# Designing a minibinder for a capsid cement protein

The target was the capsid cement protein from Deinococcus radiomollis.

Target sequence: MIYEKIIQEDTFPVAPGADLSAAQFKLVSLNASSQLVLANATSPILFPVLDNQRPFYGPGTPPTPSQISLSVVLVGVAKVKTGGVIAAGDPITSDANGLAVKQTGTGYIVGYALYAAAVGDLVPLKLA

Starting binder: QNSSSKKKEKMIENMYRRVEEVAREHGLSEEKVESLRILVRRAKGFSESGLKVFKKVVERMMKKFILQ

In silico complex, binder last:
């Protein structure tokens, strides 16, 4: 059981042309129009997607990206999938694919890992 | 003293002041005001460009609380 504590969340539209259908447990950012895009290593702000969030599609018929909204965690502790090995207390940023990696001097620090995690695991991330 | 860092701190100070002003003007509960202060605290980790977008996030939340 992985710890989480969602204190604040909000819902934003997905940017036209962005595909966030597989963004569960990943990091996202907002463009200048307050629309969601998958995070990358240079994203100026980062948020975890809410941990039980999926696109609002039924099976078999995906809507266009402009019709999709996702909820994100603004404050709290959220589960995020790792793209590298994480030690407890590591400062966290995004890799090119919206996965949590240790920040080693570049990239926005979205928060700090509460526990160690292997590549591809979920780590509880305390948002800073 | 980095002038960009001081500009960022001023922007964050202005965000806190804005929350307090809105709270007084609209009679927001202490629970809502504390939630907004916690949200603004996240701004310390953002770049200046991230702060521009994040300011909109905070304003959106304040509007939601006013309507409740």

Nothing was measured in a lab: all structures and effects on binding are a model's predictions.

## 1. Leu39Phe/Gly45Leu/Phe46Leu

With Leu39Phe/Gly45Leu/Phe46Leu, the binder underperformed the starting design in silico. Originally, Leu39 on helix 2 rested against target Leu74 and Val75, Gly45 grazed target Tyr108, and Phe46 in the following loop lay on target Ile45, Phe47 and Tyr108. The variant could not be placed reliably, so crowding by the two enlarged side chains is only a guess. The starting design remained the template, the best design so far and the base for new swaps.

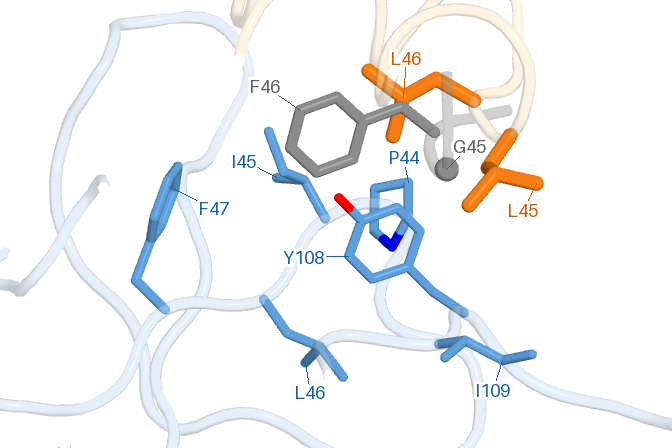
Phe46Leu and Gly45Leu, with old side chains in gray, new ones in orange and target residues, including Ile45, Phe47 and Tyr108, in blue. Throughout, dashed lines are the polar contacts of just the one model drawn; the text follows the consensus of the predictions, so the two can differ.

## 2. Ser47Pro/Phe65Leu

Predicted affinity was far higher with Ser47Pro/Phe65Leu. In the loop, Ser47 had only brushed target Pro44, whereas proline settled against both Pro44 and Tyr108. Its ring offers a nonpolar surface and restricts the backbone, which may have steadied the loop. On helix 3, position 65 barely reached target Gln8 before or after. Proline looks the likelier cause, though neither swap was tested alone. Both entered the template.

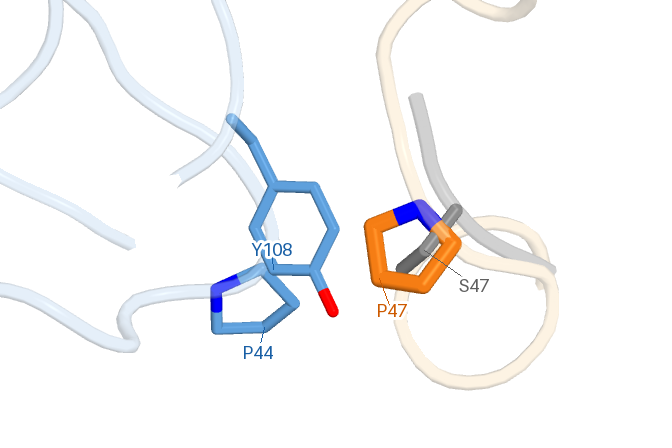
Ser47Pro beside target Pro44 and Tyr108.

## 3. Ile38Thr/Gly50Ala/Phe54Tyr

Ile38Thr/Gly50Ala/Phe54Tyr underperformed the template by a wide margin in silico. Thr38 kept isoleucine's contact with target Val75, albeit with a more polar side chain. On helix 3, Ala50 pressed against target Pro44 and Ile45, which glycine had hardly reached, and Tyr54 added target Ile45 to an existing contact with Phe47. These contacts do not explain the loss.

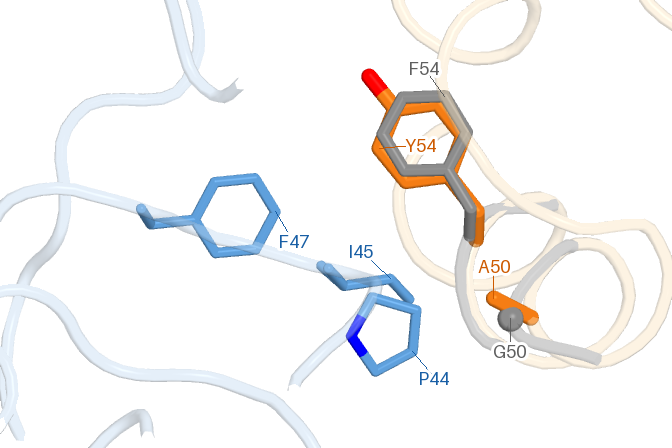
Phe54Tyr and Gly50Ala with target Pro44, Ile45 and Phe47.

## 4. Gly50Ala/Phe54Tyr

Gly50Ala/Phe54Tyr alone also gave much lower predicted affinity than the template. Both residues made the same contacts as in trial 3, so the drop did not require Ile38Thr. Adding a methyl and a hydroxyl near target Ile45 apparently suited this template poorly, despite the extra contact.

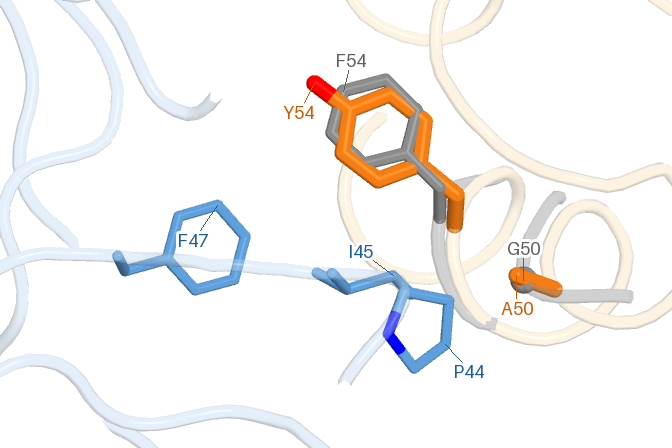
Gly50Ala and Phe54Tyr near target Pro44, Ile45 and Phe47.

## 5. Phe54Trp/Met61Gln/Lys64Leu

Predicted affinity fell steeply with Phe54Trp/Met61Gln/Lys64Leu. In the template, Phe54 met target Phe47, Met61 lay along target Gln8 and Asp10, and Lys64 formed a salt bridge with that aspartate. No dependable binding mode emerged for the variant. Leucine cannot replace the charge pair, and the bulkier tryptophan may have added to the trouble.

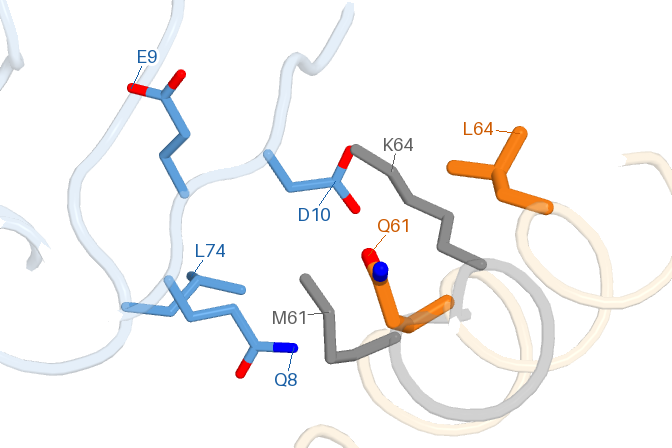
Met61Gln and Lys64Leu with target Gln8, Glu9, Asp10 and Leu74.

## 6. Leu39Asn/Lys56Arg

The Leu39Asn/Lys56Arg variant greatly underperformed in silico, and its position on the target was uncertain. Leu39 had covered target Leu74 and Val75, while Lys56 only skimmed target Ala32 and Ser34. Offering a polar amide to a hydrophobic patch is the more plausible cause.

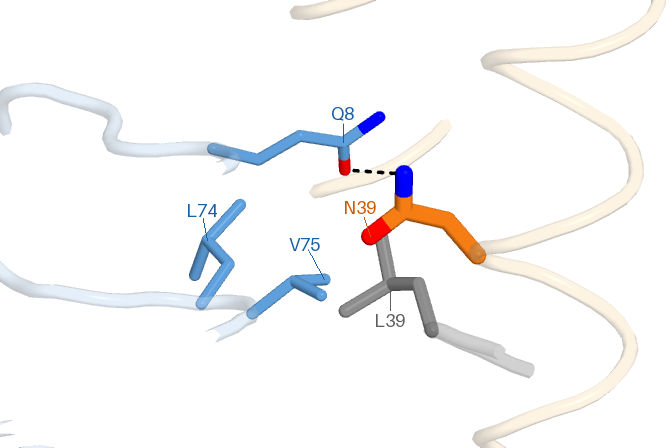
Leu39Asn beside target Gln8, Leu74 and Val75.

## 7. Arg60Leu/Met61Leu/Leu65Arg

Arg60Leu/Met61Leu/Leu65Arg left predicted affinity far lower, with no trustworthy model of the complex. Arg60 had leaned on target Phe12, formed a salt bridge with Asp10 and hydrogen-bonded to the backbone of Thr11. A leucine side chain can make neither polar interaction, which may account for the drop, although the swaps at 61 and 65, near target Gln8, could have contributed.

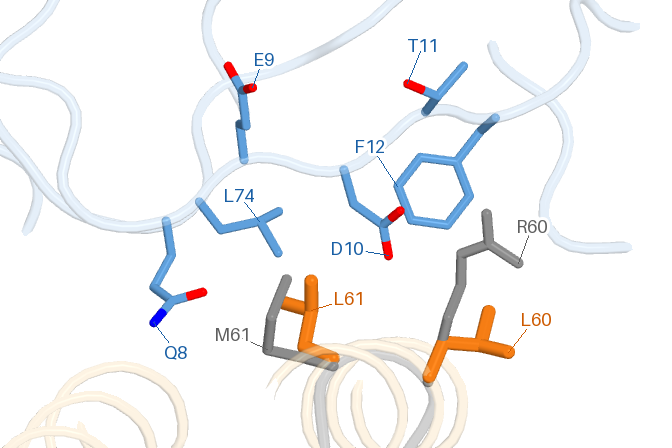
Met61Leu and Arg60Leu overlaid on the template's pose, with target Gln8, Asp10, Thr11 and Phe12.

## 8. Phe46Leu/Lys64Arg

In silico, Phe46Leu/Lys64Arg underperformed heavily. Leu46 kept phenylalanine's contact with target Ile45 and added Tyr108, while Arg64 bridged to target Glu9 as well as Asp10. Nearby, binder Pro47 lost target Tyr108 and binder Arg42 lost target Leu127, though Arg42 and Met61 gained other contacts. Disturbed loop packing may have outweighed the gains, but the contacts give no clear answer.

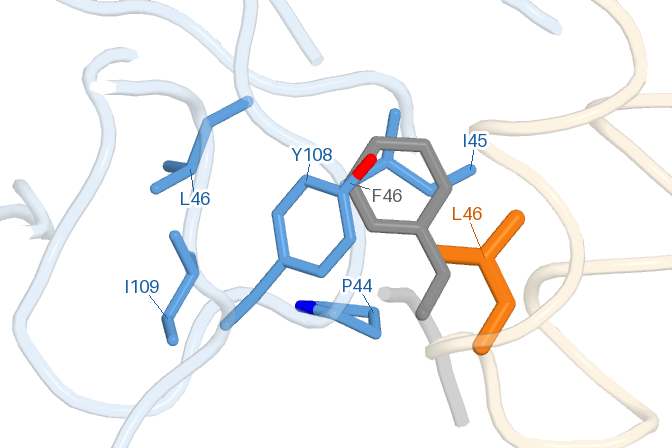
Phe46Leu among target Pro44, Ile45 and Tyr108.

## 9. Arg42Glu/Phe54Trp/Lys56Ser

Predicted affinity was much lower for Arg42Glu/Phe54Trp/Lys56Ser, which found no convincing placement. From helix 2, Arg42 had donated hydrogen bonds to the backbone of target Leu46 and Leu74 and lain against Phe47, Leu127 and Ala128. Glutamate is shorter, oppositely charged and unable to donate those bonds. Trp54 is also suspect, having featured in trial 5.

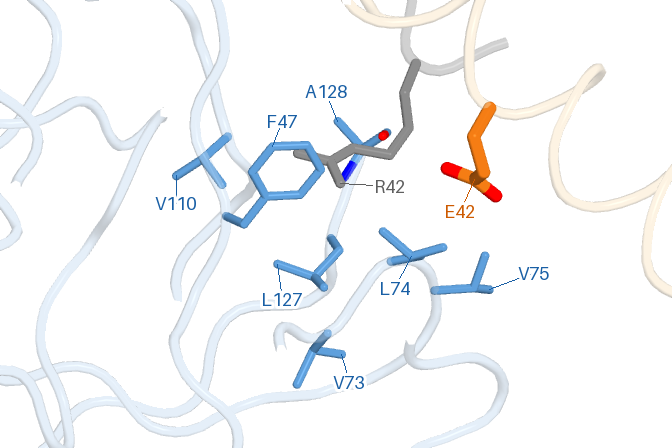
Arg42Glu with target Phe47, Leu74, Leu127 and Ala128.

## 10. Lys7Leu/Ser35Ile/Gly50Ala

Lys7Leu/Ser35Ile/Gly50Ala outperformed the template in silico. On helix 2, Ile35 gave up serine's hydrogen bond to target Gln8 but spanned both Ile7 and Gln8. Ala50 again nestled against target Pro44 and Ile45, and binder position 7 on helix 1 had no lasting contact either way.

Elsewhere, Phe54 gained target Ile45 and Lys64 hydrogen-bonded to the backbone of target Glu9, while Arg42 and Val57 lost target Leu127 and Leu74, respectively. Broader nonpolar contact may explain the improvement, but no single swap can claim it. All three were carried forward.

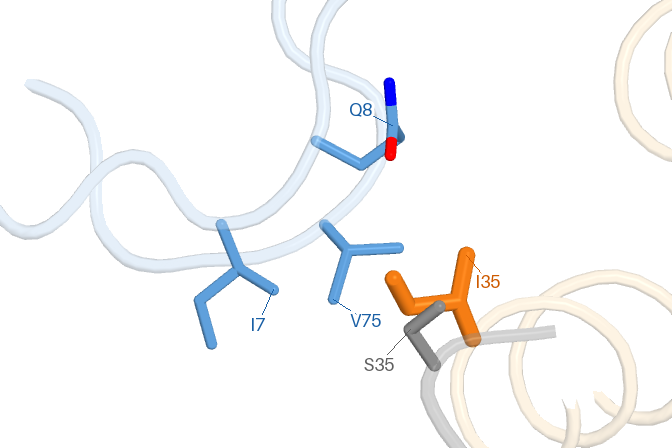
Ser35Ile beside target Ile7, Gln8 and Val75.

## 11. Ser5Glu/Glu48Pro/Phe54Tyr

With Ser5Glu/Glu48Pro/Phe54Tyr, predicted affinity was higher, and this became the template. Positions 5 and 48 made no steady target contact before or after, and Tyr54 kept target Ile45 while losing Phe47, so the contacts leave the gain unexplained. Proline may have helped shape the start of helix 3. Ala50 and Tyr54, unfavorable together in trial 4, now shared an improved design, suggesting that their effect depended on the surrounding sequence.

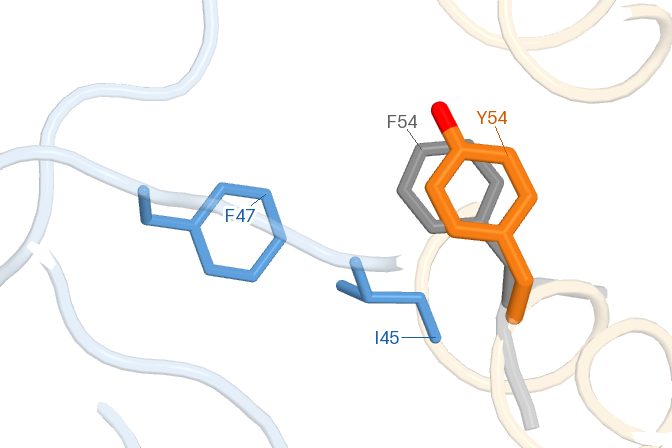
Phe54Tyr with target Ile45 and Phe47.

## 12. Ile35Thr/Phe46Tyr/Met61Gln

Ile35Thr/Phe46Tyr/Met61Gln roughly matched the template in silico and was not adopted. Thr35 kept target Gln8 but lost Ile7, and Tyr46 sat on target Pro44 and Ile45 as phenylalanine had. Where Met61 had simply rested on target Gln8 and Asp10, glutamine hydrogen-bonded to both and reached Leu74. New polar bonds may have offset lost hydrophobic contact.

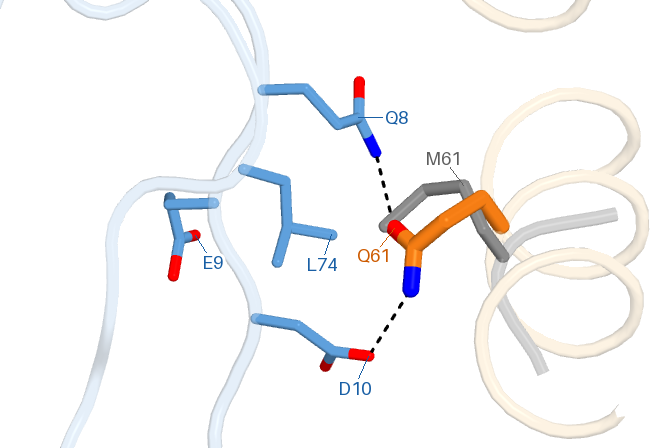
Met61Gln among target Gln8, Glu9, Asp10 and Leu74.

## 13. Phe46Tyr/Tyr54Phe/Met61Gly

Phe46Tyr/Tyr54Phe/Met61Gly sharply lowered predicted affinity. Tyr46 retained target Pro44 and Ile45, but Phe54 only grazed target Ile45 and Phe47, and Gly61 scarcely met target Gln8. The binder shifted, and its Arg60 stopped packing against target Asp10. Glycine is a reasonable suspect, since it removes a side chain and tends to destabilize helices.

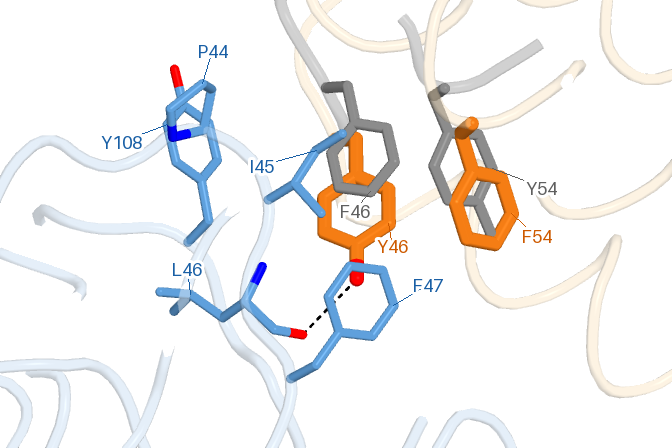
Phe46Tyr and Tyr54Phe with target Pro44, Ile45, Phe47 and Tyr108.

## 14. Val53Tyr/Gln68Gly

The Val53Tyr/Gln68Gly design strongly underperformed in silico. Val53 on helix 3 had fitted against target Leu30, Ala32 and Ile45; tyrosine kept these and added Asn31. At the binder's tail, Gly68 lost a faint contact with target Gln8, and Lys64's hydrogen bond to the backbone of target Glu9 also disappeared. Perhaps the large ring kept the helix from seating well.

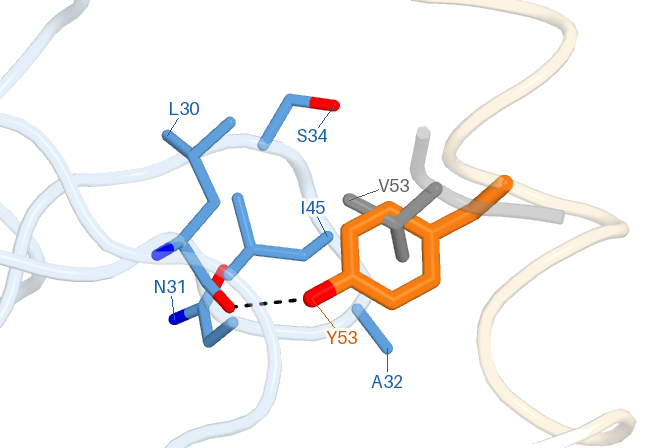
Val53Tyr beside target Leu30, Asn31, Ala32 and Ile45.

## 15. Lys64Tyr/Leu65Arg

Predicted affinity dropped far below the template's with Lys64Tyr/Leu65Arg, and the complex could not be modelled with confidence. Lys64 had formed salt bridges with target Glu9 and Asp10, which neutral tyrosine cannot do. A positive charge next door, where Leu65 had barely reached target Gln8, apparently did not compensate.

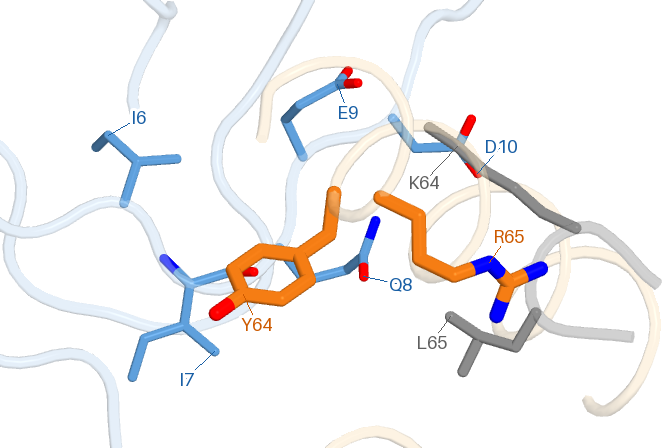
Lys64Tyr and Leu65Arg overlaid on the template's pose, with target Gln8, Glu9 and Asp10.

## 16. Ile35Gly/Pro47Trp

Ile35Gly/Pro47Trp underperformed severely in silico, leaving the binding mode unresolved. Glycine removed the side chain that had covered target Ile7 and Gln8, and tryptophan replaced the compact ring lying against target Pro44 and Tyr108. Either swap could have cost both surface fit and backbone rigidity.

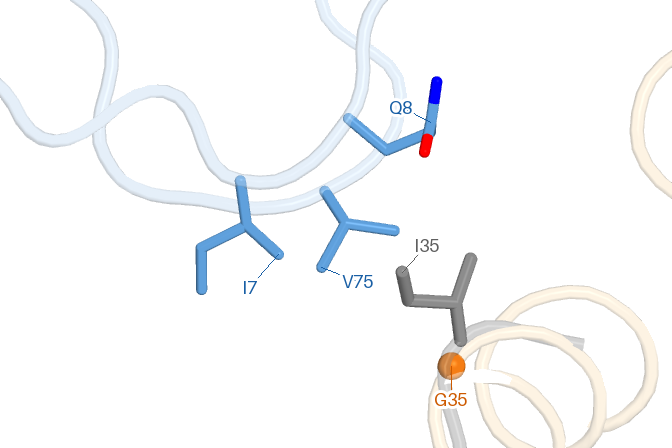
Ile35Gly overlaid on the template's pose, with target Ile7, Gln8 and Val75.

## 17. Leu39Phe/Phe46Met/Met61Leu

For Leu39Phe/Phe46Met/Met61Leu, predicted affinity was far lower. Phe39 added target Phe47 to Leu74, Met46 traded target Pro44 for Tyr108, and Leu61 traded target Asp10 for Leu74. Although Arg42 gained target Ala128, Ile38 lost target Val75, Pro47 lost target Tyr108, and Lys64 lost its bond to the target backbone. As in trial 8, a nonaromatic residue at 46 took up Tyr108 while Pro47 let go, hinting that shape mattered as well as hydrophobicity.

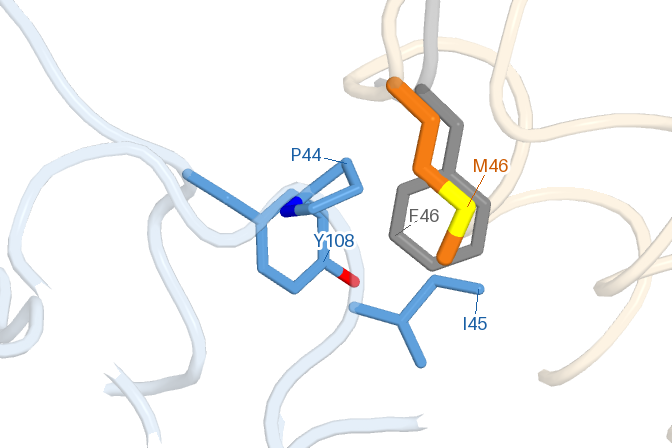
Phe46Met with target Pro44, Ile45 and Tyr108.

## 18. Pro47Glu/Lys64Asp

A binder carrying Pro47Glu/Lys64Asp greatly underperformed in silico and could not be docked reliably. Aspartate put a negative charge where lysine had paired with target Glu9 and Asp10, so repulsion is a likely factor. Glutamate also removed the proline ring that had met target Pro44 and Tyr108.

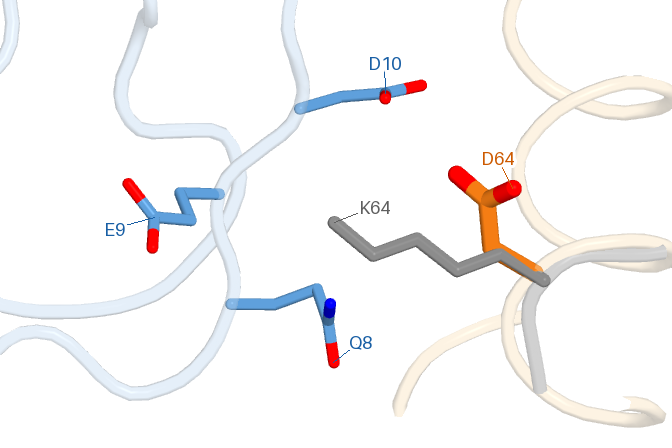
Lys64Asp near target Gln8, Glu9 and Asp10.

## 19. Ala50Leu/Tyr54Phe/Leu65Glu

Ala50Leu/Tyr54Phe/Leu65Glu gave much lower predicted affinity and no well-defined complex. Leucine may have been too large for alanine's place against target Pro44 and Ile45. The variant also lost Tyr54's hydroxyl and gained a negative charge near the target's acidic strand, so the cause remains open.

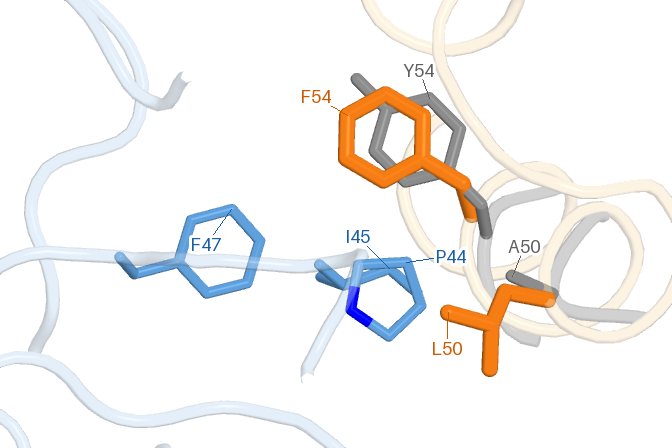
Ala50Leu and Tyr54Phe overlaid on the template's pose, with target Pro44, Ile45 and Phe47.

## What this target wants from a binder

The best design came from trial 11 and far outperformed the start in silico. It carried Ser5Glu/Lys7Leu/Ser35Ile/Ser47Pro/Glu48Pro/Gly50Ala/Phe54Tyr/Phe65Leu, and its interface was modelled with confidence.

Final binder: QNSSEKLKEKMIENMYRRVEEVAREHGLSEEKVEILRILVRRAKGFPPSALKVYKKVVERMMKKLILQ

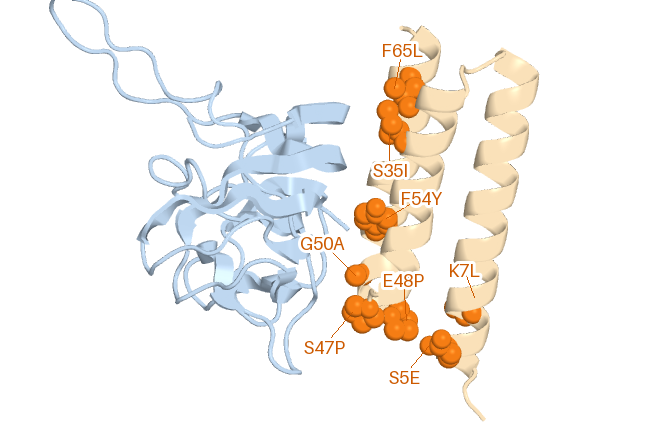
The final complex, with the target in pale blue, the binder in pale orange and side chains that differ from the start as orange spheres.

Swaps always came in groups, so preferences at single positions are inferences. On helix 3, the predictions favor positive charges facing target Glu9 and Asp10, supplied by Arg60 and Lys64, which also hydrogen-bond to the target backbone. Between them, position 61 suits methionine or possibly glutamine, and Val57 covers target Phe12 nearby.

On helix 2, they favor aliphatic side chains at 35, 38 and 39 against target Ile7, Val75 and Leu74, with Arg42 donating hydrogen bonds to the target backbone. Around target Pro44, Ile45 and Tyr108, they favor an aromatic ring at 46, proline at 47, and compact residues at 50 and 53. Ala50 and Tyr54 fit there in the final sequence, but may not transfer to others.

The predictions argue against removing or reversing the positive charges at 42, 60 and 64, placing glycine at 35 or 61, and adding bulk such as Trp47, Leu50, Tyr53 or Trp54.